Side chain swaps in a nanobody against DNA protection during starvation protein

A tyrosine on a helix stood out at this site on the target, DNA protection during starvation protein, with aliphatic side chains beside it and polar and basic ones around them. The structures and binding effects described here may be plausible, but all were computed rather than measured.

Target sequence: MMKQKYYQSPAEIASFSPRPSLADSKAVLNQAVADLSVAHSILHQVHWYMRGRGFMIWHPKMDEYMEEIDGYLDEMSERLITLGGAPFSTLKEFSENSQLKEVLGDYNVTIEEQLARVVEVFRYLAALFQKGFDVSDEEGDSVTNDIFNVAKASIEKHIWMLQAELGQAPKL

Starting nanobody: QLQLVESGGGLVQAGGSMRLSCAASRNVSFDILGWHRQAPGKQRELVAKIFVNFPDYADSVKGRFTISRDNTKNTVYLQMNSLKVEDTAVYYCAAGEPAGDDPYWGQGTQVTVSS

This is the structural model for those sequences.
Amino acid sequence: MMKQKYYQSPAEIASFSPRPSLADSKAVLNQAVADLSVAHSILHQVHWYMRGRGFMIWHPKMDEYMEEIDGYLDEMSERLITLGGAPFSTLKEFSENSQLKEVLGDYNVTIEEQLARVVEVFRYLAALFQKGFDVSDEEGDSVTNDIFNVAKASIEKHIWMLQAELGQAPKL
Amino acid sequence: QLQLVESGGGLVQAGGSMRLSCAASRNVSFDILGWHRQAPGKQRELVAKIFVNFPDYADSVKGRFTISRDNTKNTVYLQMNSLKVEDTAVYYCAAGEPAGDDPYWGQGTQVTVSS
């Protein structure tokens, strides 16, 4: 068997049906580490700054969402490590690599606007998890595929329930 | 609303290269950005799309075309190399939310590859 650094000929590689590098699965896992870290912060801000009718229901619901997000962060970062990767691990890395944008807290944002913001964060996460599902399927990484699929299912259910609270039909 | 403005099309010889640009009127960091093309008498087809920094390509362009984005300029690019006469089409920029139903479209830019 050739050593890893000798994968130069496409024909030689193809004839051995080489293992997938899992490079795409690892990249999406690490993107999720950054995005889940920032999503947790956004949910904390919504939790702190929401005011108005519905507070007694949605304030504690944000704690439940944060706990779920933390579970995904832990599971996906540890999967990345298991695959030989190195997760982002500093606040600077999370902020610089996340696609999620933060704003200053503002008590004048209504609960409806806060929930709409959470919907948009979750829609982005669901799309990212779908990307993770697709790349891990192509790379034959069934464990990473399952992690993304389970997370996506839960997040999509939350999107429906949040949009129902806003009087809207689900839009994934 | 979102407006998309394509630029960079024109006439090029087979084997040549061309770069298309598409500027968005708002932040599109969360959007799926893409390029579609429509040749005369054919249906519009996906050429390339990018979500975050994860591109996907139609089989007919893999290895020849590269999609990229610059979030600071709200701009998506299509670098087209090794162009073939079959690549002749109007190229449309598209942007849509994840799981969105209807993307926003640009006006299109003509790419003509001569033999």
């Amino acid at each position: 068997m050739m050593k890893q650094k000798y994968y130069q000929s496409p024909a030689e590689i193809a004839s051995f049906s080489p293992r997938p590098s899992l490079a795409d699965s690892k990249a999406v896992l690490n993107q999720a580490v950054a995005d889940l870290s920032v999503a947790h912060s956004i949910l904390h801000q919504v939790h702190w700054y929401m005011r108005g009718r519905g507070f007694m229901i949605w304030h504690p619901k944000m704690d439940e969402y944060m706990e779920e997000i933390d579970g995904y962060l832990d599971e996906m970062s540890e999967r990345l490590i298991t695959l030989g990767g190195a997760p982002f691990s500093t606040l600077k890395e999370f902020s610089e690599n996340s696609q999620l944008k933060e704003v200053l807290g503002d008590y004048n944002v209504t609960i409806e606007e806060q929930l709409a913001r959470v919907v948009e964060v979750f829609r982005y996460l669901a799309a990212l998890f779908q990307k993770g599902f697709d790349v891990s399927d192509e790379e034959g990484d069934s464990v990473t595929n399952d992690i993304f699929n389970v997370a996506k299912a839960s997040i999509e259910k939350h999107i429906w329930m949040l949009q129902a609270e806003l009087g809207q039909a689900p839009k994934l | 609303q979102l407006q998309l403005v394509e630029s960079g099309g024109g006439l090029v010889q087979a084997g040549g290269s061309m770069r298309l640009s598409c500027a968005a009127s708002r932040n599109v960091s969360f959007d799926i950005l893409g390029w579609h093309r429509q040749a005369p008498g054919k249906q519009r087809e996906l050429v390339a799309k990018i979500f975050v920094n994860f591109p996907d390509y139609a089989d007919s362009v893999k290895g020849r075309f590269t999609i990229s984005r610059d979030n600071t300029k709200n701009t998506v690019y299509l670098q087209m190399n090794s162009l073939k006469v079959e690549d002749t089409a109007v190229y449309y920029c598209a942007a849509g939310e994840p799981a969105g139903d209807d993307p926003y479209w640009g006006q299109g830019t003509q790419v003509t590859v001569s033999s």

Numbering is sequential along each chain, not an antibody scheme. Initially, the binder's CDR2 laid Phe51 against that tyrosine, Tyr124, and Phe54 against neighboring helical residues. CDR1 met the target loop around Gln99, while CDR3 reached the target's Arg123, Lys171 and Leu172. Each step modified the incumbent, meaning the best design so far.

Step 1 combined p.Phe51Ser and p.Phe54Leu, and predicted recognition of the target was far poorer. Phe51 had covered the target's Tyr124, Ala127 and Leu128, and Phe54 its Ala27, Val28, Gln31 and Lys131. No reliable pose emerged, plausibly because removing both rings sacrificed too much nonpolar packing.

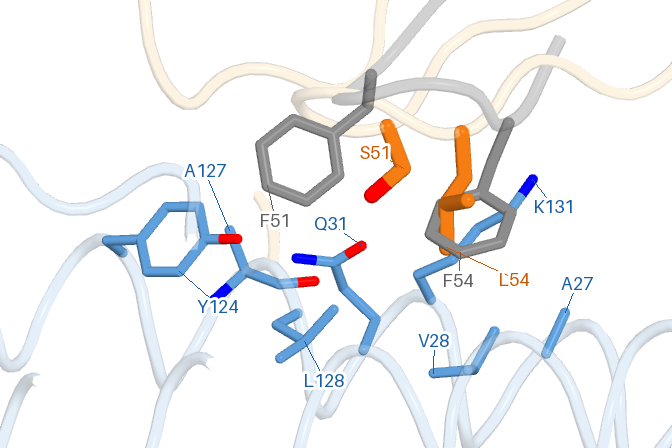
p.Phe51Ser and p.Phe54Leu near target Val28, Tyr124 and Leu128, with old side chains gray, new ones orange and target residues blue. The close-ups each come from a single predicted structure, whose polar contacts are dashed; the text follows the consensus of the predictions, so the two can differ.

Step 2 paired p.Phe54Gln with p.Asp56Glu in CDR2, and the modelled grip was much looser than before. A polar amide replaced the ring, and the acid that had formed a salt bridge with target Lys131 grew longer. The variant could not be placed confidently, and either swap might have been responsible.

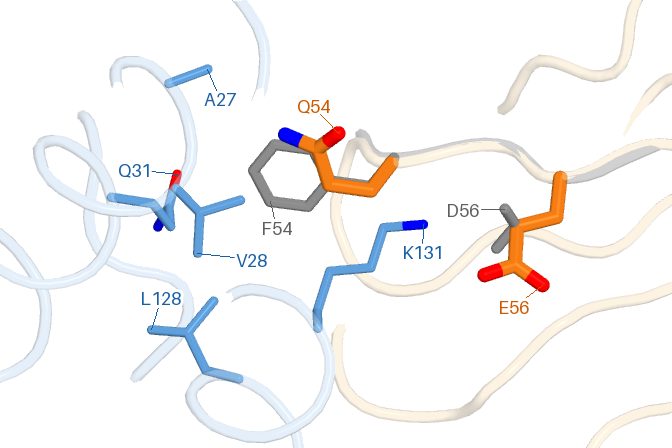
p.Phe54Gln and p.Asp56Glu laid onto the earlier pose, near target Val28 and Lys131.

Step 3 made the mutant p.Phe54Tyr with p.Pro55Gln; predicted binding was greatly diminished. Pro55 had only grazed target Lys131, but its rigidity may have shaped CDR2. Without a trustworthy pose, that effect could not be separated from the ring's new hydroxyl.

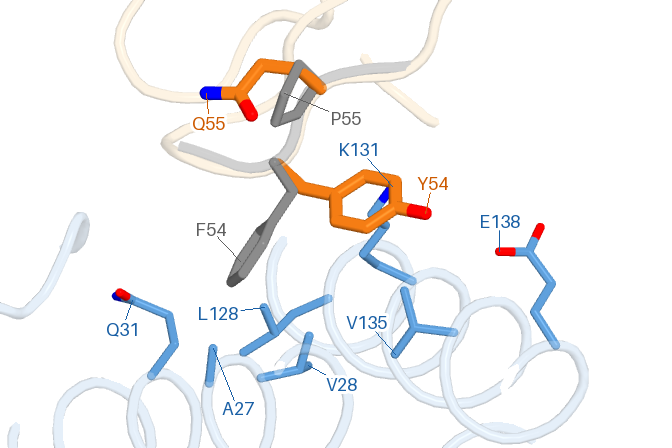
p.Phe54Tyr and p.Pro55Gln laid onto the earlier pose, near target Val28, Lys131 and Val135.

Once p.Ser29Asn and p.Phe30Thr entered CDR1 in step 4, the binder was predicted to bind more tightly. Asn29 rested against target Gln99, which serine had only brushed. Thr30 kept phenylalanine's contact with target Gln99 and exchanged Leu100 for Tyr124, while Phe54 lost target Gln31. Compact polar groups may have suited this partly polar edge, and the pair joined the incumbent.

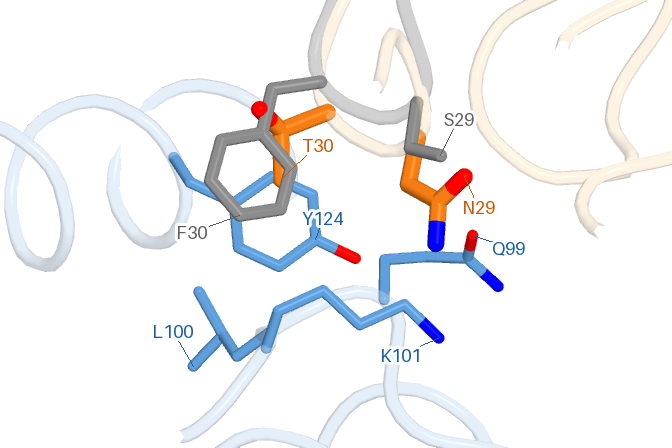
p.Ser29Asn and p.Phe30Thr near target Gln99, Leu100 and Tyr124.

With p.Asn29Gln in step 5, the modelled association seemed to deteriorate. Packing against target Gln99 gave way to a hydrogen bond to its backbone, suggesting that the longer amide fitted less snugly.

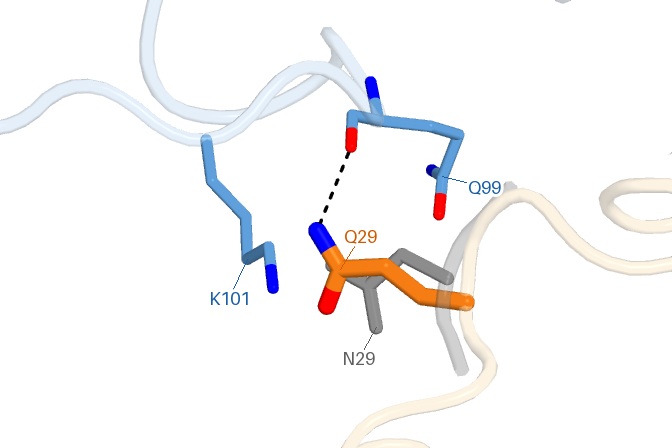
p.Asn29Gln beside target Gln99 and Lys101.

In step 6, the complex carrying p.Val52Ser and p.Ala99Gly was predicted to hold more tightly than the incumbent. In CDR2, Val52 had touched target Gln31, Gln99 and Tyr124; serine concentrated on Tyr124 and hydrogen bonded to it. In CDR3, glycine largely gave up alanine's contacts with target Arg123, Lys171 and Leu172. The binder's Asn53 gained a hydrogen bond to target Gln31, Phe54 regained that residue, and Asn27 met target Lys101. Smaller side chains perhaps let the loops settle, and both swaps were kept.

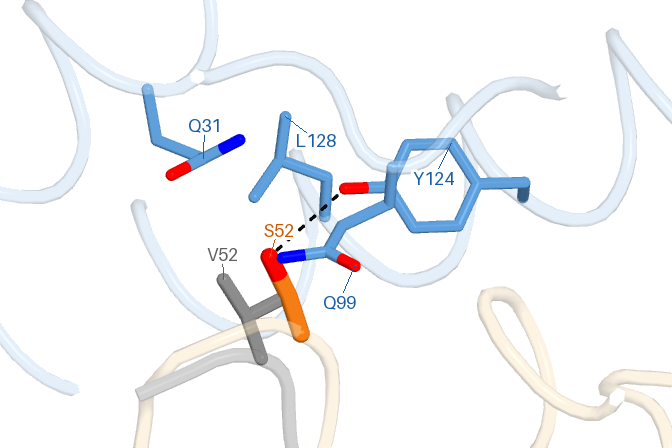
p.Val52Ser near target Gln31, Gln99 and Tyr124.

In the step 7 variant, p.Phe51Leu with p.Pro98Arg, computed recognition was far poorer. Phe51 and CDR3's Pro98 had both leaned on the target helix around Ala127. No dependable pose was found, though losing a ring or bringing positive charge near target Arg123 could each have hurt.

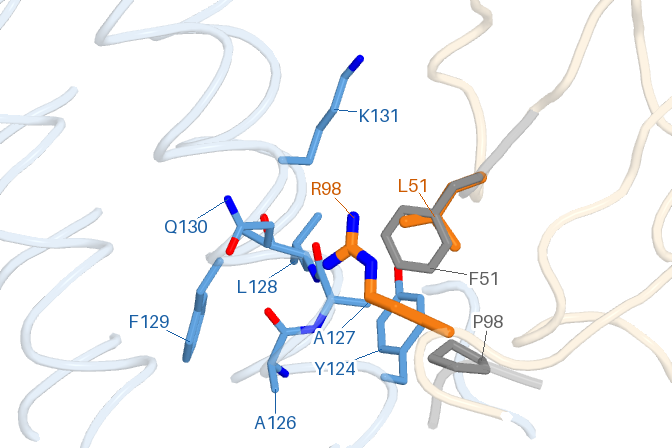
p.Phe51Leu and p.Pro98Arg laid onto the earlier pose, near target Tyr124, Ala127 and Leu128.

Step 8 brought p.Asn27Gln and p.Ser52Trp, and the predicted grip was much looser. CDR1's Gln27 scarcely reached target Lys101. Trp52 abandoned target Tyr124, hydrogen bonded to Gln31 and spread over Ala27, Val28, Gln99 and Leu128. The binder's Asn53 lost its bond to Gln31, and Phe54 traded target Ala27 and Gln31 for Val135, so the indole apparently crowded its own neighbors.

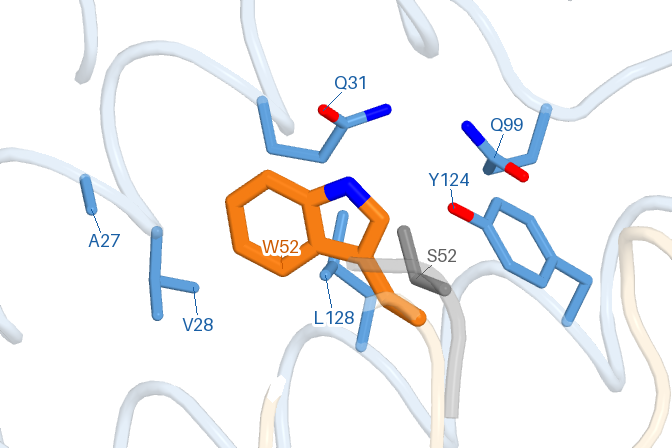
p.Ser52Trp near target Ala27, Val28, Gln31 and Tyr124.

Step 9 made the mutant p.Phe54Trp with p.Gly99Phe; computed binding was diminished. Trp54 retained the old ring's contacts and added target Leu128. Phe99 lay against target Ala126, Ala127 and Leu172, with a backbone hydrogen bond to Arg123. The pose shifted: Ser52 switched its hydrogen bond from target Tyr124 to Gln99, Glu97 paired with target Arg123, and Asp56 lost target Lys131. The extra bulk may have cost more in fit than it added in contact.

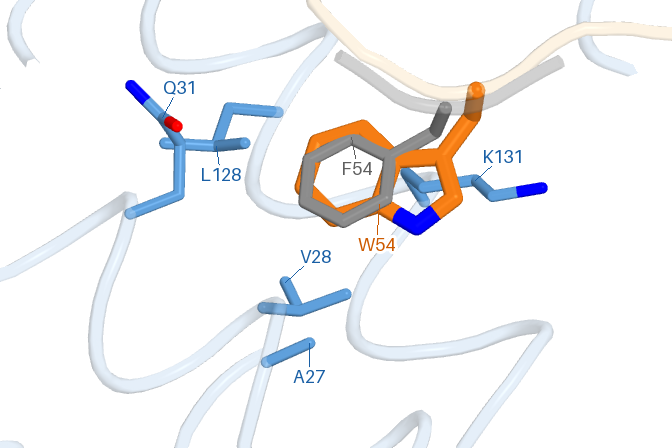
p.Phe54Trp near target Val28, Leu128 and Lys131.

Once p.Asn29Thr and p.Asp56Tyr were introduced in step 10, the binder was expected to bind far more loosely. The incumbent's Asn29 had hydrogen bonded to the backbone of target Gln99. No credible pose resulted, but neutral tyrosine could not have reproduced Asp56's salt bridge with target Lys131.

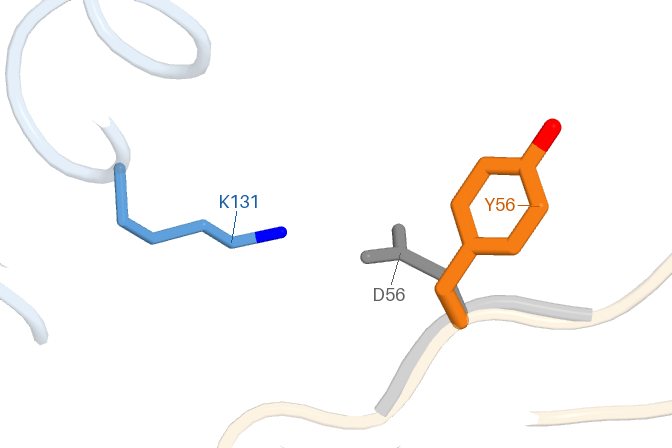
p.Asp56Tyr laid onto the earlier pose, beside target Lys131.

With p.Pro98Tyr in step 11, the predicted association seemed to weaken. Proline had sat against target Arg123 and Ala127, whereas tyrosine reached Ala127 and Gln130. The binder moved and its Asp101 lost a salt bridge to target Lys171, suggesting that proline had helped position CDR3.

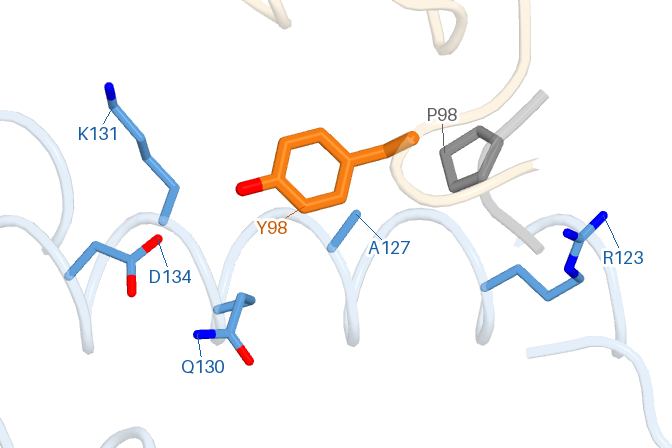
p.Pro98Tyr near target Arg123, Ala127 and Gln130.

In step 12, the complex carrying p.Asn29Lys and p.Pro98Gln was computed to hold far less tightly than the incumbent. The swaps put positive charge near target Lys101 and removed the rigid ring beside target Ala127. Either could have mattered, but the pose was too uncertain to say.

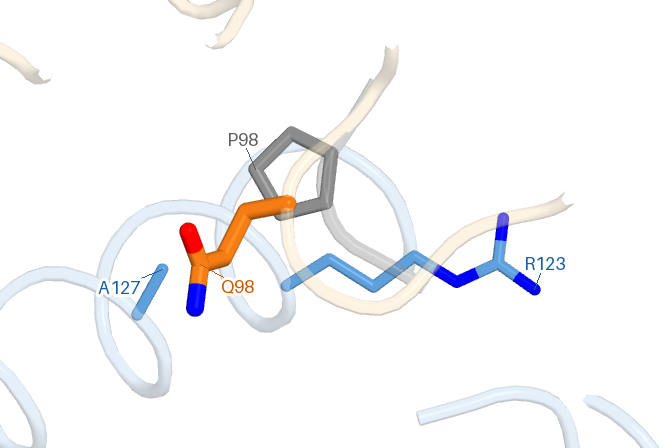
p.Pro98Gln laid onto the earlier pose, near target Arg123 and Ala127.

In the step 13 variant, p.Asn53Arg with p.Phe54Val, predicted recognition was much poorer. Asn53 had hydrogen bonded to target Gln31 and Gln99. There was no convincing pose; arginine was perhaps too long for those bonds, and valine too small to cover the ring's patch.

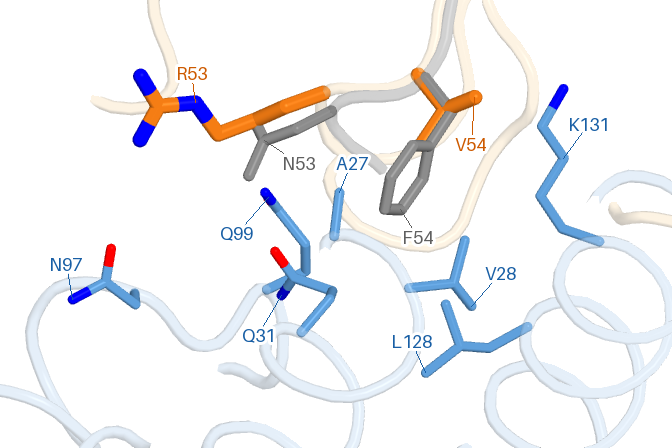
p.Asn53Arg and p.Phe54Val laid onto the earlier pose, near target Val28, Gln31 and Gln99.

Step 14 tried p.Asn29Tyr, and the modelled grip was looser than before. Tyrosine stretched along target Gln99, Leu100 and Lys101 without asparagine's hydrogen bond to the backbone. The pose shifted and Thr30 lost target Gln99, so the ring was probably too bulky here.

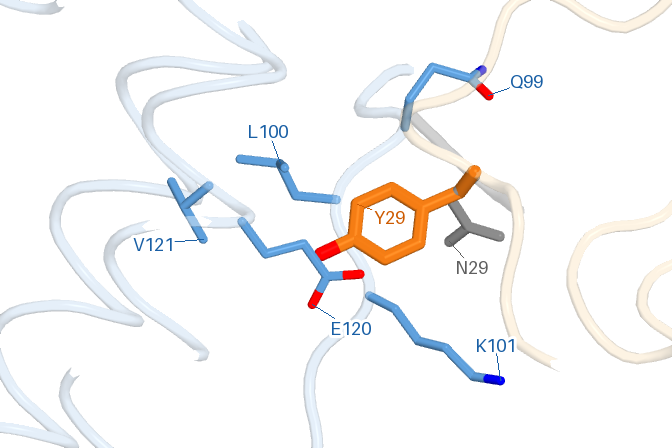
p.Asn29Tyr near target Gln99, Leu100 and Lys101, with the old binder laid onto the new pose.

Step 15 made the CDR3 mutant p.Gly96Glu; predicted binding was enhanced, and the swap was carried forward. Neither residue touched the target consistently, so direct contacts did not explain the gain. The binder's Glu97 was no longer close to target Glu120, and Ser52 gained packing against target Gln99. A loop adjustment may have eased repulsion between the acids.

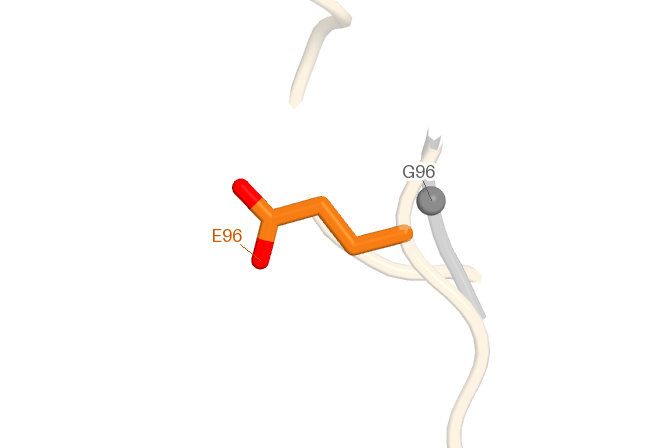
p.Gly96Glu, with no target residue close enough to draw.

Once p.Asn29Gly and p.Phe54Tyr were introduced in step 16, the binder was predicted to bind far more loosely. Glycine kept little contact with target Gln99, although Thr30 picked up target Leu100. Tyr54 hydrogen bonded to the backbone of target Val28 but left Ala27 and Gln31, and Asp56 lost its salt bridge. Satisfying the hydroxyl may have displaced the ring.

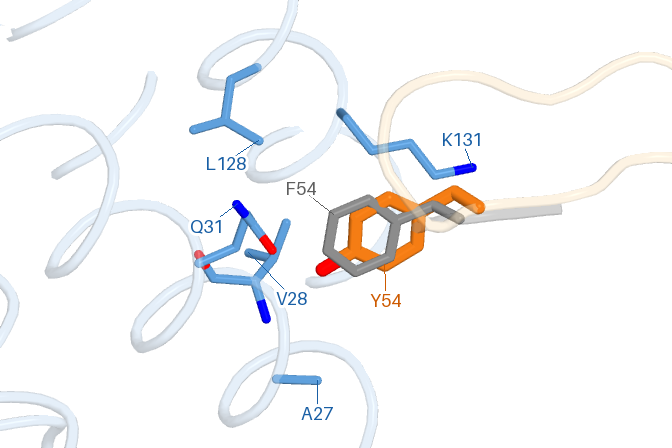
p.Phe54Tyr near target Ala27, Val28, Gln31 and Lys131.

With p.Gly99Glu and p.Asp101Glu in step 17, the computed association seemed to deteriorate. Glu101 preserved the salt bridge to target Lys171. Glu99 touched target Leu172 but approached Glu156, a likely source of repulsion. Ser52 also lost its packing against target Gln99, as did Pro98 against target Arg123.

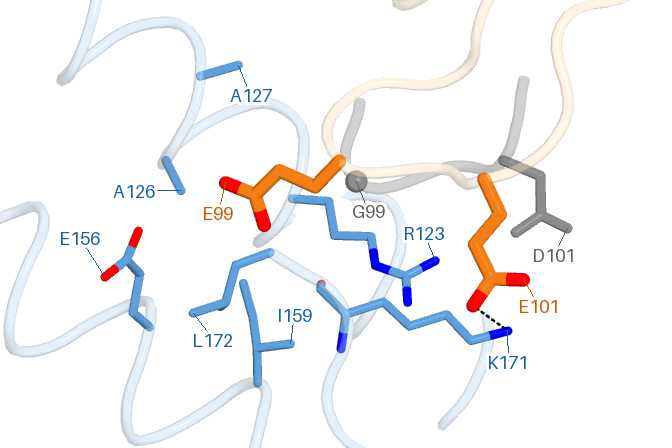
p.Gly99Glu and p.Asp101Glu near target Glu156, Lys171 and Leu172.

The best design was the one from step 15, carrying p.Ser29Asn, p.Phe30Thr, p.Val52Ser, p.Gly96Glu and p.Ala99Gly. It was predicted to bind far better than the start, with moderate confidence in its interface.

Final sequence: QLQLVESGGGLVQAGGSMRLSCAASRNVNTDILGWHRQAPGKQRELVAKIFSNFPDYADSVKGRFTISRDNTKNTVYLQMNSLKVEDTAVYYCAAEEPGGDDPYWGQGTQVTVSS

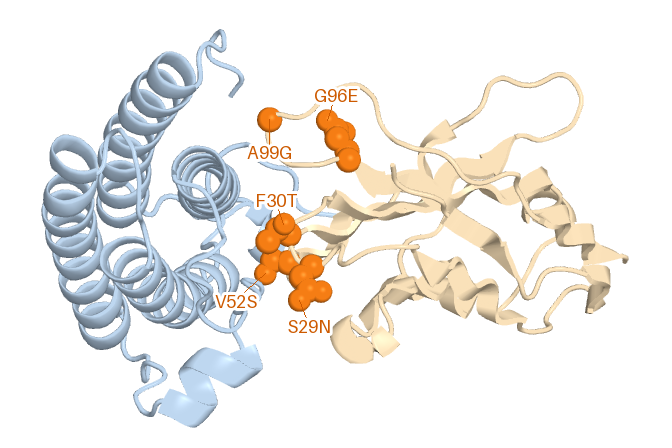
The whole final complex, with the target pale blue, the binder pale orange and side chains differing from the start as orange spheres.

Overall, the predictions favored a nonpolar core of Phe51 on target Tyr124, Ala127 and Leu128, Phe54 on target Ala27, Val28, Gln31 and Lys131, and Pro98 on target Arg123, Tyr124 and Ala127, although neither phenylalanine was ever swapped alone. Around it they favored compact polar side chains, with Asn29, Thr30, Ser52 and framework Asn71 meeting target Gln99, and Asn53 meeting target Gln31. Acids were favored opposite the target's lysines, Asp56 at Lys131 and Asp101 at Lys171, with Glu96 apparently helping indirectly. They disfavored extra bulk at binder positions 29, 52 and 99, replacement of the core rings, and acids facing target acids, with the evidence from paired swaps being the least certain.